# Side-chain preferences of a minibinder against D-aminoacyl-tRNA deacylase

The surface that this 90-residue minibinder covers on bacterial D-aminoacyl-tRNA deacylase is made of loops and helical segments, rich in phenylalanine and proline and interspersed with charged residues. All structures and binding outcomes described here come from computation, and none has been measured.

Target sequence: MKILIQRVKSASVSVNNEIVGEIGRGLLLFLGIAKEDTGGEIEYLVKKIVELRLFENEENKFDLSVKDVGGELLLISQFTLCGSCDKGRRPDFFDAAEPFRAKKIYDDFVNRLGQEGIKVATGKFGEYMQVKLENDGPVTFLLEKGVRDKGKGV

Starting binder sequence: GINPNELSPPLRLIFNYYMQMADALIAAVAAQGGKWAKEDAEDFKAYMNKRFGDAKGMEEMKDVSDAEIDRVRNYIIKKAEEGLEKVANQ

The predicted pose of the binder on its target:
């Protein structure tokens, strides 16, 4: 399971030219769900999202979490994070979970993230989405949790 | 064409998900100058045939006819092939 994190001054998601999710200062989160993912990855990734010190203090040091700054979260499903070019020059997306399983795990992720006492906005799973953001920095991180990490963790 | 708002909810979810995959594939092949468009179209078609074949047995699809599943599959394959052909001819 992969999360691409972008620190933002603002972000929004629109479907059919209507805003369905919008945040100010906080984190834009792109969630990629792989075919081996079980949902057991959610607890680890949610804890990382809320605890990572991605915001500067008064001394311009990364010392504050999204929670510390009263930031907001925008969660977007993005199966293309499961794309791979390792086997050639062209990407394939065949490591992505099938849609029903991906939808279930996505909904479980949204629910778990909402238990952290932070405003969570979302897109619409599977819809064509227009995402607008203003990066703050930029500051970008890729987080991963799953069987592939365990197999490569030597 | 297909209007996704006229599809049953489970079939609409599959349609939207795999249409986005088709669009992402076309964009990726276009970024490479279209060199592998034919091979990518064949691989995508094989993948769609597998996924929609598996979908016919799923509980979520129990109220969706095989004919409607096939119609959606064929539409997505056709759109991917058309998009990849345009990229190959640029």
């Amino acid at each position: 399971m992969k999360i691409l994190i972008q620190r933002v001054k603002s972000a929004s998601v629109s479907v059919n030219n209507e805003i369905v999710g919008e945040i100010g200062r906080g984190l834009l989160l792109f969630l990629g769900i792989a075919k081996e993912d079980t949902g057991g990855e959610i607890e680890y990734l949610v804890k990382k999202i809320v605890e990572l010190r991605l915001f500067e203090n008064e001394e311009n040091k990364f010392d504050l979490s999204v929670k510390d700054v009263g930031g907001e979260l925008l969660l977007i499903s993005q199966f293309t994070l499961c794309g791979s070019c390792d086997k050639g020059r062209r990407p394939d997306f065949f490591d992505a979970a099938e849609p029903f399983r991906a939808k279930k795990i996505y909904d479980d992720f949204v629910n778990r993230l909402g238990q952290e006492g932070i405003k969570v906005a979302t897109g619409k799973f599977g819809e064509y989405m227009q995402v607008k953001l203003e990066n703050d920095g930029p500051v970008t991180f890729l987080l991963e949790k799953g069987v592939r990490d365990k197999g490569k963790g030597v | 064409g297909i209007n996704p708002n006229e599809l049953s909810p489970p079939l609409r979810l599959i349609f939207n998900y795999y249409m986005q995959m088709a669009d992402a594939l076309i964009a990726a092949v276009a970024a490479q100058g279209g060199k592998w468009a034919k091979e990518d179209a064949e691989d995508f078609k094989a993948y769609m045939n597998k996924r929609f074949g598996d979908a016919k047995g799923m509980e979520e699809m129990k109220d969706v006819s095989d004919a409607e599943i096939d119609r959606v599959r064929n539409y997505i394959i056709k759109k991917a092939e058309e998009g990849l052909e345009k990229v190959a001819n640029q």

The binder's first helix runs from target F100 and P99, across F125, F79 and F93, to P91. Its second helix faces target R90, F94 and E98, and a later loop returns to target F100. Each mutant is compared with the parent sequence, meaning the best design so far. Substitutions always refer to the binder.

## 1. L25R + Q32R

L25R + Q32R is predicted to be tolerated, ranking level with the parent sequence, which is retained. In the first helix, R25 rests on target F93, which the leucine only grazes. R32 gives up a hydrogen bond to the backbone of target R89 and lies against target R90, where charge repulsion may offset the added packing.

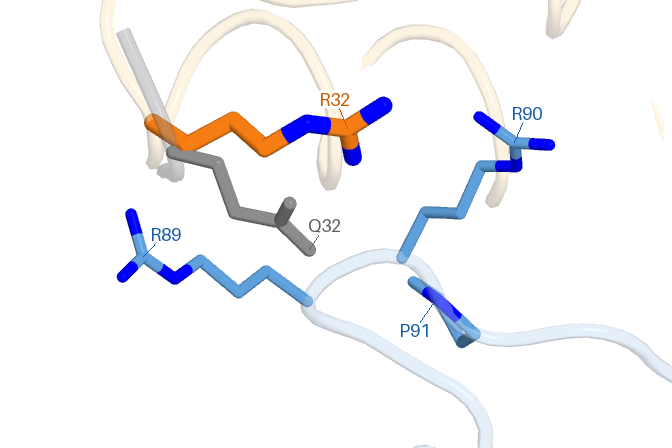
Q32R beside target R89, R90 and P91, with the old side chain in gray, the new one in orange and target residues in blue. Here and below, any dashes link polar atoms that lie close in one sampled model; the description keeps to bonds found in a majority of the models.

## 2. I14L + D40M

The I14L + D40M mutant ranks better and becomes the parent sequence. In the first helix, L14 keeps the contact with target F100 and adds P99. In the second, M40 loses the aspartate's salt bridge to target R90 but still lies along that residue and also reaches target P91. Broader nonpolar contact plausibly outweighs the lost charge pair, although neither substitution is tested alone.

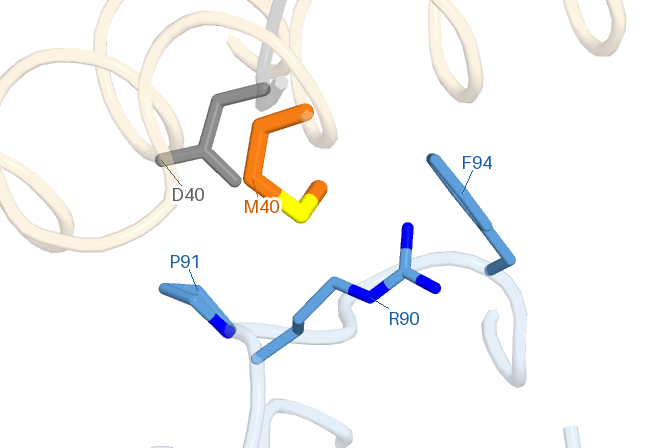
D40M with target R90, P91 and F94.

## 3. N16S + L25T

N16S + L25T is predicted to be advantageous, and both substitutions are carried forward. These first-helix side chains shrink: S16 loses a hydrogen bond to target E127, and T25 merely brushes target F93, where leucine sits against both P91 and F93 in the parent sequence. The backbone of binder M19 gains a hydrogen bond to target Y128. The helix may settle differently, but the substituted residues' own contacts do not explain the gain.

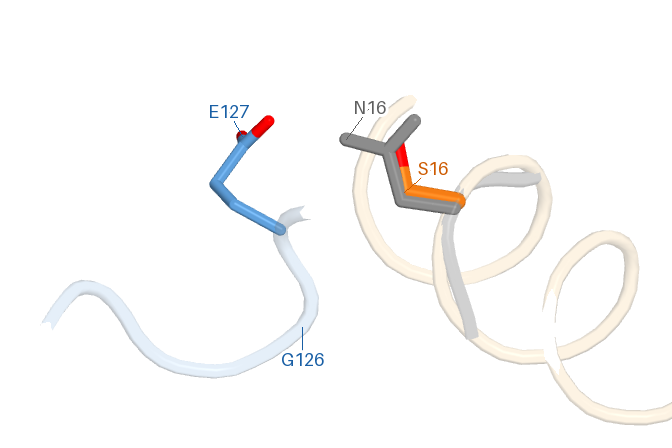
N16S near target G126 and E127.

## 4. Y17L + R51L

With Y17L + R51L, the design is expected to be a much weaker binder and is set aside. L17 keeps the tyrosine's contacts with target F79, P99 and F125 and adds G126, but cannot hydrogen-bond to the backbone of target A97. Binder R51 only skims target E98, and L51 has no stable partner. Losing the tyrosine's ring and hydroxyl is a plausible cause, though position 51 may contribute.

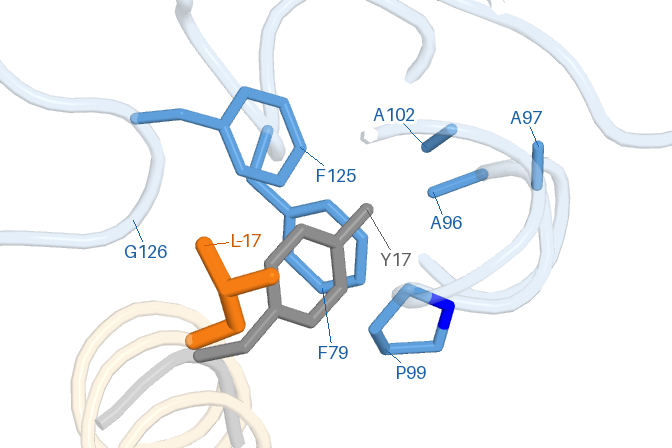
Y17L among target F79, A97, P99, F125 and G126.

## 5. Y18W

Y18W ranks worse, so the tyrosine stays. Either ring at this first-helix position meets target P99, but with tryptophan, binder L13 loses its own contact with that proline. The larger ring may disturb its neighbours without gaining anything in return.

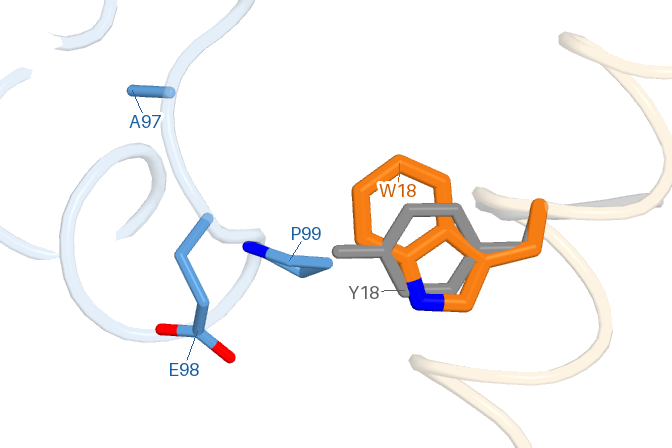
Y18W beside target A97, E98 and P99.

## 6. L13V + A28R

The pair L13V + A28R is predicted to be damaging and is dropped. Binder L13 spans target P99, F100 and F125, whereas the shorter valine reaches only F100. Farther along the helix, R28 extends beyond the alanine's contact with target P91 to G83 and F93, and hydrogen-bonds to the backbone of target S84. These additions may fail to repay the loss at position 13, or the arginine may itself be unfavorable.

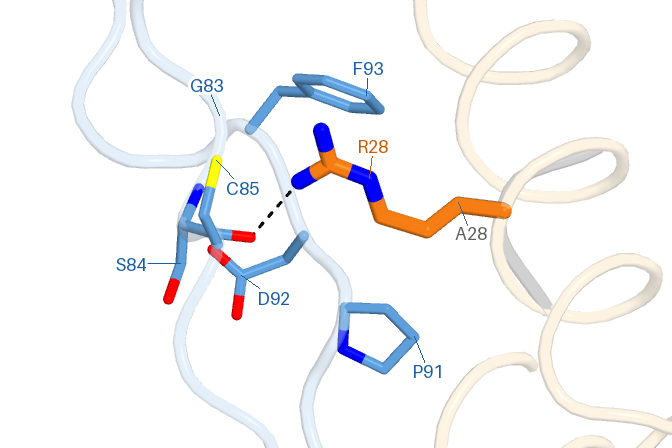
A28R with target G83, S84, P91 and F93.

## 7. Y17W + Q32A

Y17W + Q32A ranks about the same, leaving the parent sequence unchanged. W17 covers target F79, P99 and F125 and adds A102, but lacks the hydrogen bond to target A97. A32 gives up only marginal contacts, while binder M19, Q20 and D23 lose hydrogen bonds to target E127 and Y128. Set beside the leucine mutant, this suggests that a large aromatic ring at position 17 can compensate for lost polar contacts.

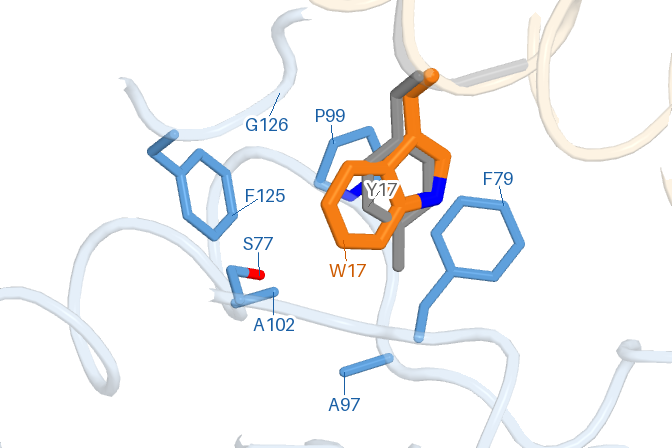
Y17W among target F79, A97, P99, A102 and F125.

## 8. D43G

D43G is predicted to be tolerated but brings no gain and is not kept. Glycine removes the second helix's salt bridge to target R90 and most of this position's contact with target F94. Binder W36 meanwhile gains contacts with target R89 and P91. Either these compensate, or the salt bridge contributes little.

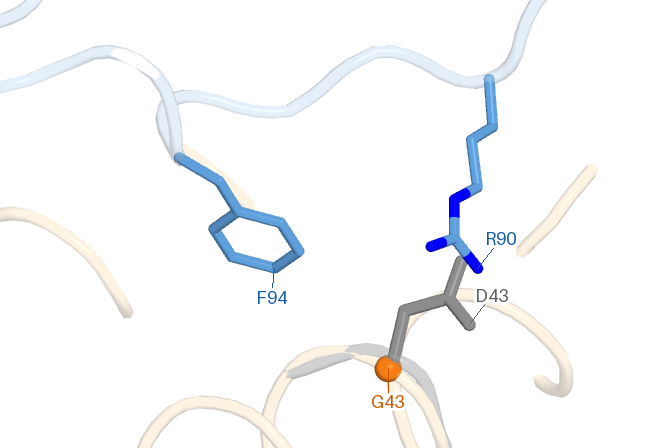
D43G facing target R90 and F94.

## 9. A28Y + E60I

A28Y + E60I is expected to give a weaker binder, and the parent sequence stands. Y28 adds target C85 and F93 to the existing P91 contact. In the binder's loop, I60 meets target F100 as the glutamate does, while binder M58 loses target E98. A bulky residue at position 28 again accompanies a worse rank, although again it is not isolated.

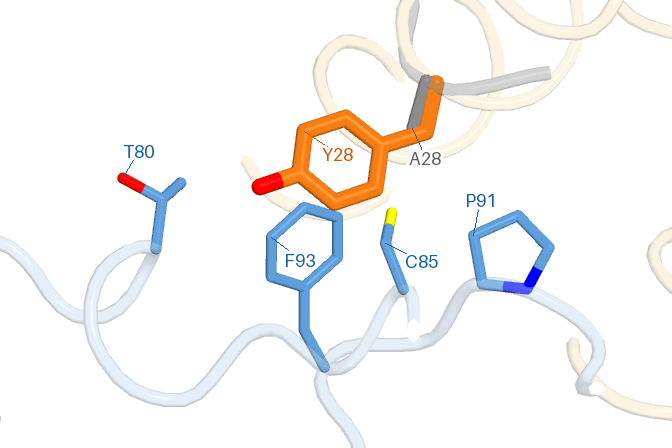
A28Y with target T80, C85, P91 and F93.

## 10. L13Y + F44I

The L13Y + F44I mutant ranks far worse and is discarded. Y13 keeps the leucine's partners, adds target K103 and hydrogen-bonds to the backbone of target P99. In the second helix, I44 engages target F94 more fully than phenylalanine does. The contacts do not account for so large a drop; strain around the tyrosine or poorer packing within the binder are possibilities.

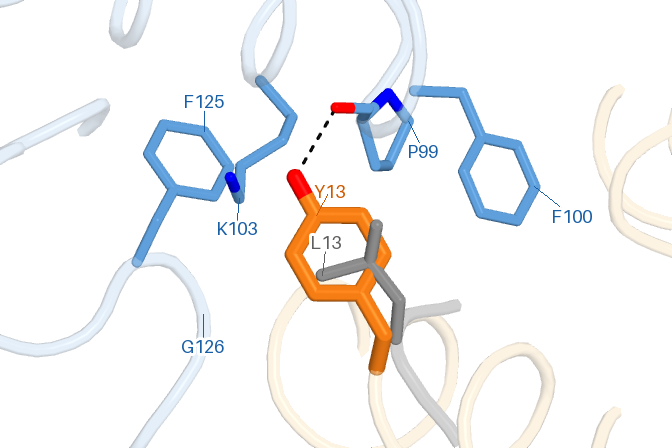
L13Y among target P99, F100, K103 and F125.

## 11. W36G

W36G leaves the rank essentially unchanged and is not adopted. The tryptophan, in the loop between the binder's first and second helices, leans on target R90, which glycine scarcely reaches. Binder M21 and M40 lose target F94 and P91 respectively, and binder K35 approaches the similarly charged target R89. The contacts do not show why these changes cost so little.

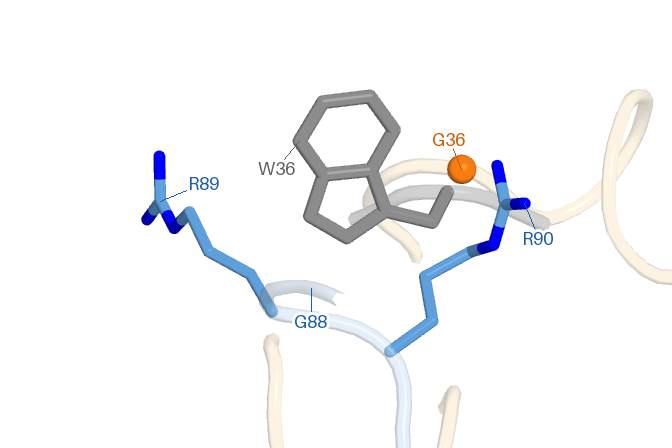
W36G near target G88, R89 and R90.

## 12. S16H

S16H is predicted to be damaging, so serine remains. Both side chains make only glancing contact with target G126 and E127. With histidine, however, binder M19 and D23 lose their hydrogen bonds to target Y128, and binder Q20 no longer lies against it. The bulkier ring may hold this target loop away from the helix.

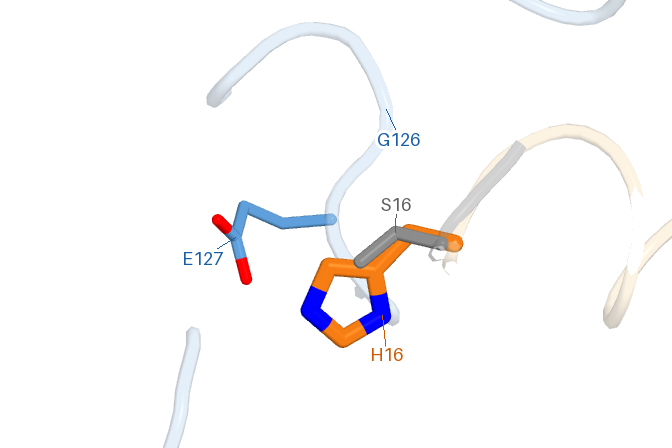
S16H beside target G126 and E127.

## 13. A24L

The A24L mutant is expected to be a weaker binder and is not retained. Leucine adds target F79 to the alanine's contact with target F93. Yet binder M21 loses target F94, and the hydrogen bonds to target Y128 again disappear, suggesting that a small residue here lets the first helix sit close.

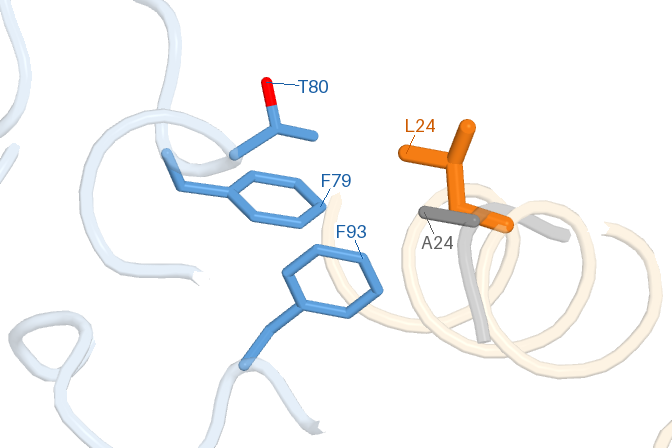
A24L with target F79, T80 and F93.

## 14. L13N

L13N is predicted to be severely damaging, and leucine stays. The polar asparagine makes no lasting contact with the target, abandoning P99, F100 and F125. Binder M19 and M21 also lose contacts with target Y128 and F94 respectively. This single substitution points to a need for nonpolar packing here, and the valine and tyrosine mutants hint that size matters too.

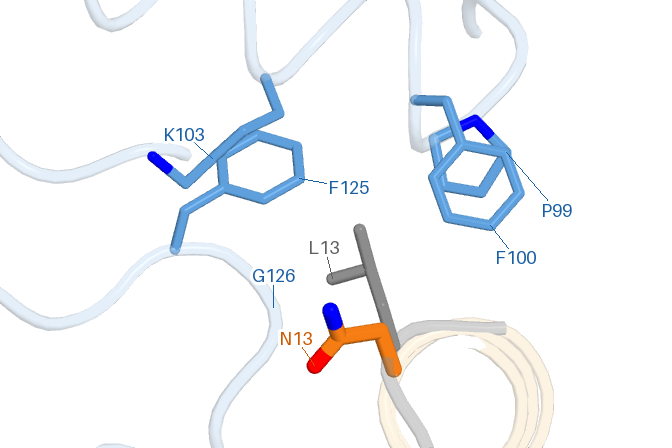
L13N facing target P99, F100 and F125.

## 15. Y47E

Y47E is expected to give a stronger binder and enters the parent sequence. In the second helix, E47 preserves the tyrosine's contact with target F94 and adds a salt bridge to target K35. Binder R51 gains hydrogen bonds to the backbone of target F94 and A96, although it too nears target K35, and binder M40 loses target P91. The glutamate's negative charge may help the arginine sit beside that lysine.

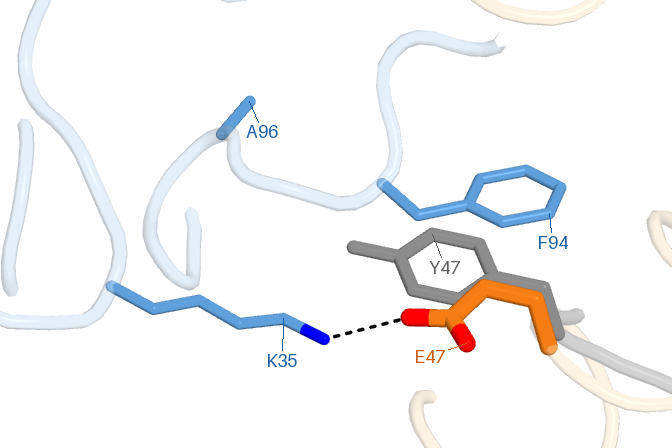
Y47E with target K35, F94 and A96.

## The resulting design and the target's preferences

The best design carries I14L + N16S + L25T + D40M + Y47E. It ranks far better than the start, and its interface is predicted with confidence.

Final binder sequence: GINPNELSPPLRLLFSYYMQMADATIAAVAAQGGKWAKEMAEDFKAEMNKRFGDAKGMEEMKDVSDAEIDRVRNYIIKKAEEGLEKVANQ

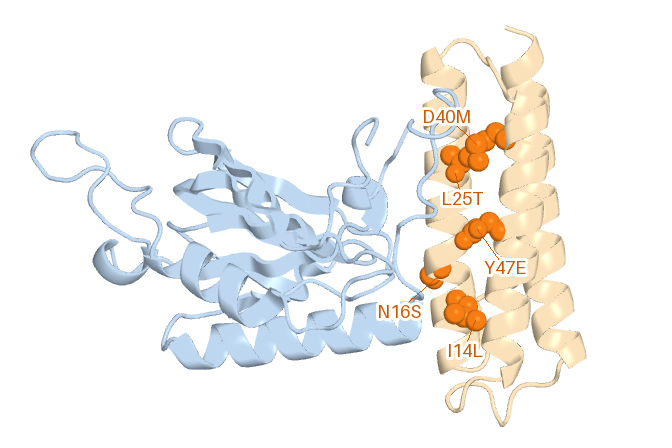
The final complex, with the target in pale blue, the binder in pale orange and side chains that differ from the start as orange spheres.

The predictions favor a first helix with a closely fitted nonpolar face. Binder position 13 is best served by leucine against target P99, F100 and F125, and position 17 by a large aromatic ring against target F79, P99 and F125. Binder L14, Y18 and M21 extend this face. Small residues are preferred at positions 16 and 24, and possibly 28. On the second helix, the favored design places methionine at position 40 along target R90 and glutamate at position 47 opposite target K35, while the side chains of binder Q32, W36 and D43 appear dispensable.

The predictions disfavor a small polar residue at position 13 and extra bulk at positions 16, 18 and 24. Paired substitutions also caution against resizing binder L13 or removing the ring at position 17. On this surface, a larger side chain that adds contacts of its own can still rank worse when its neighbours lose theirs.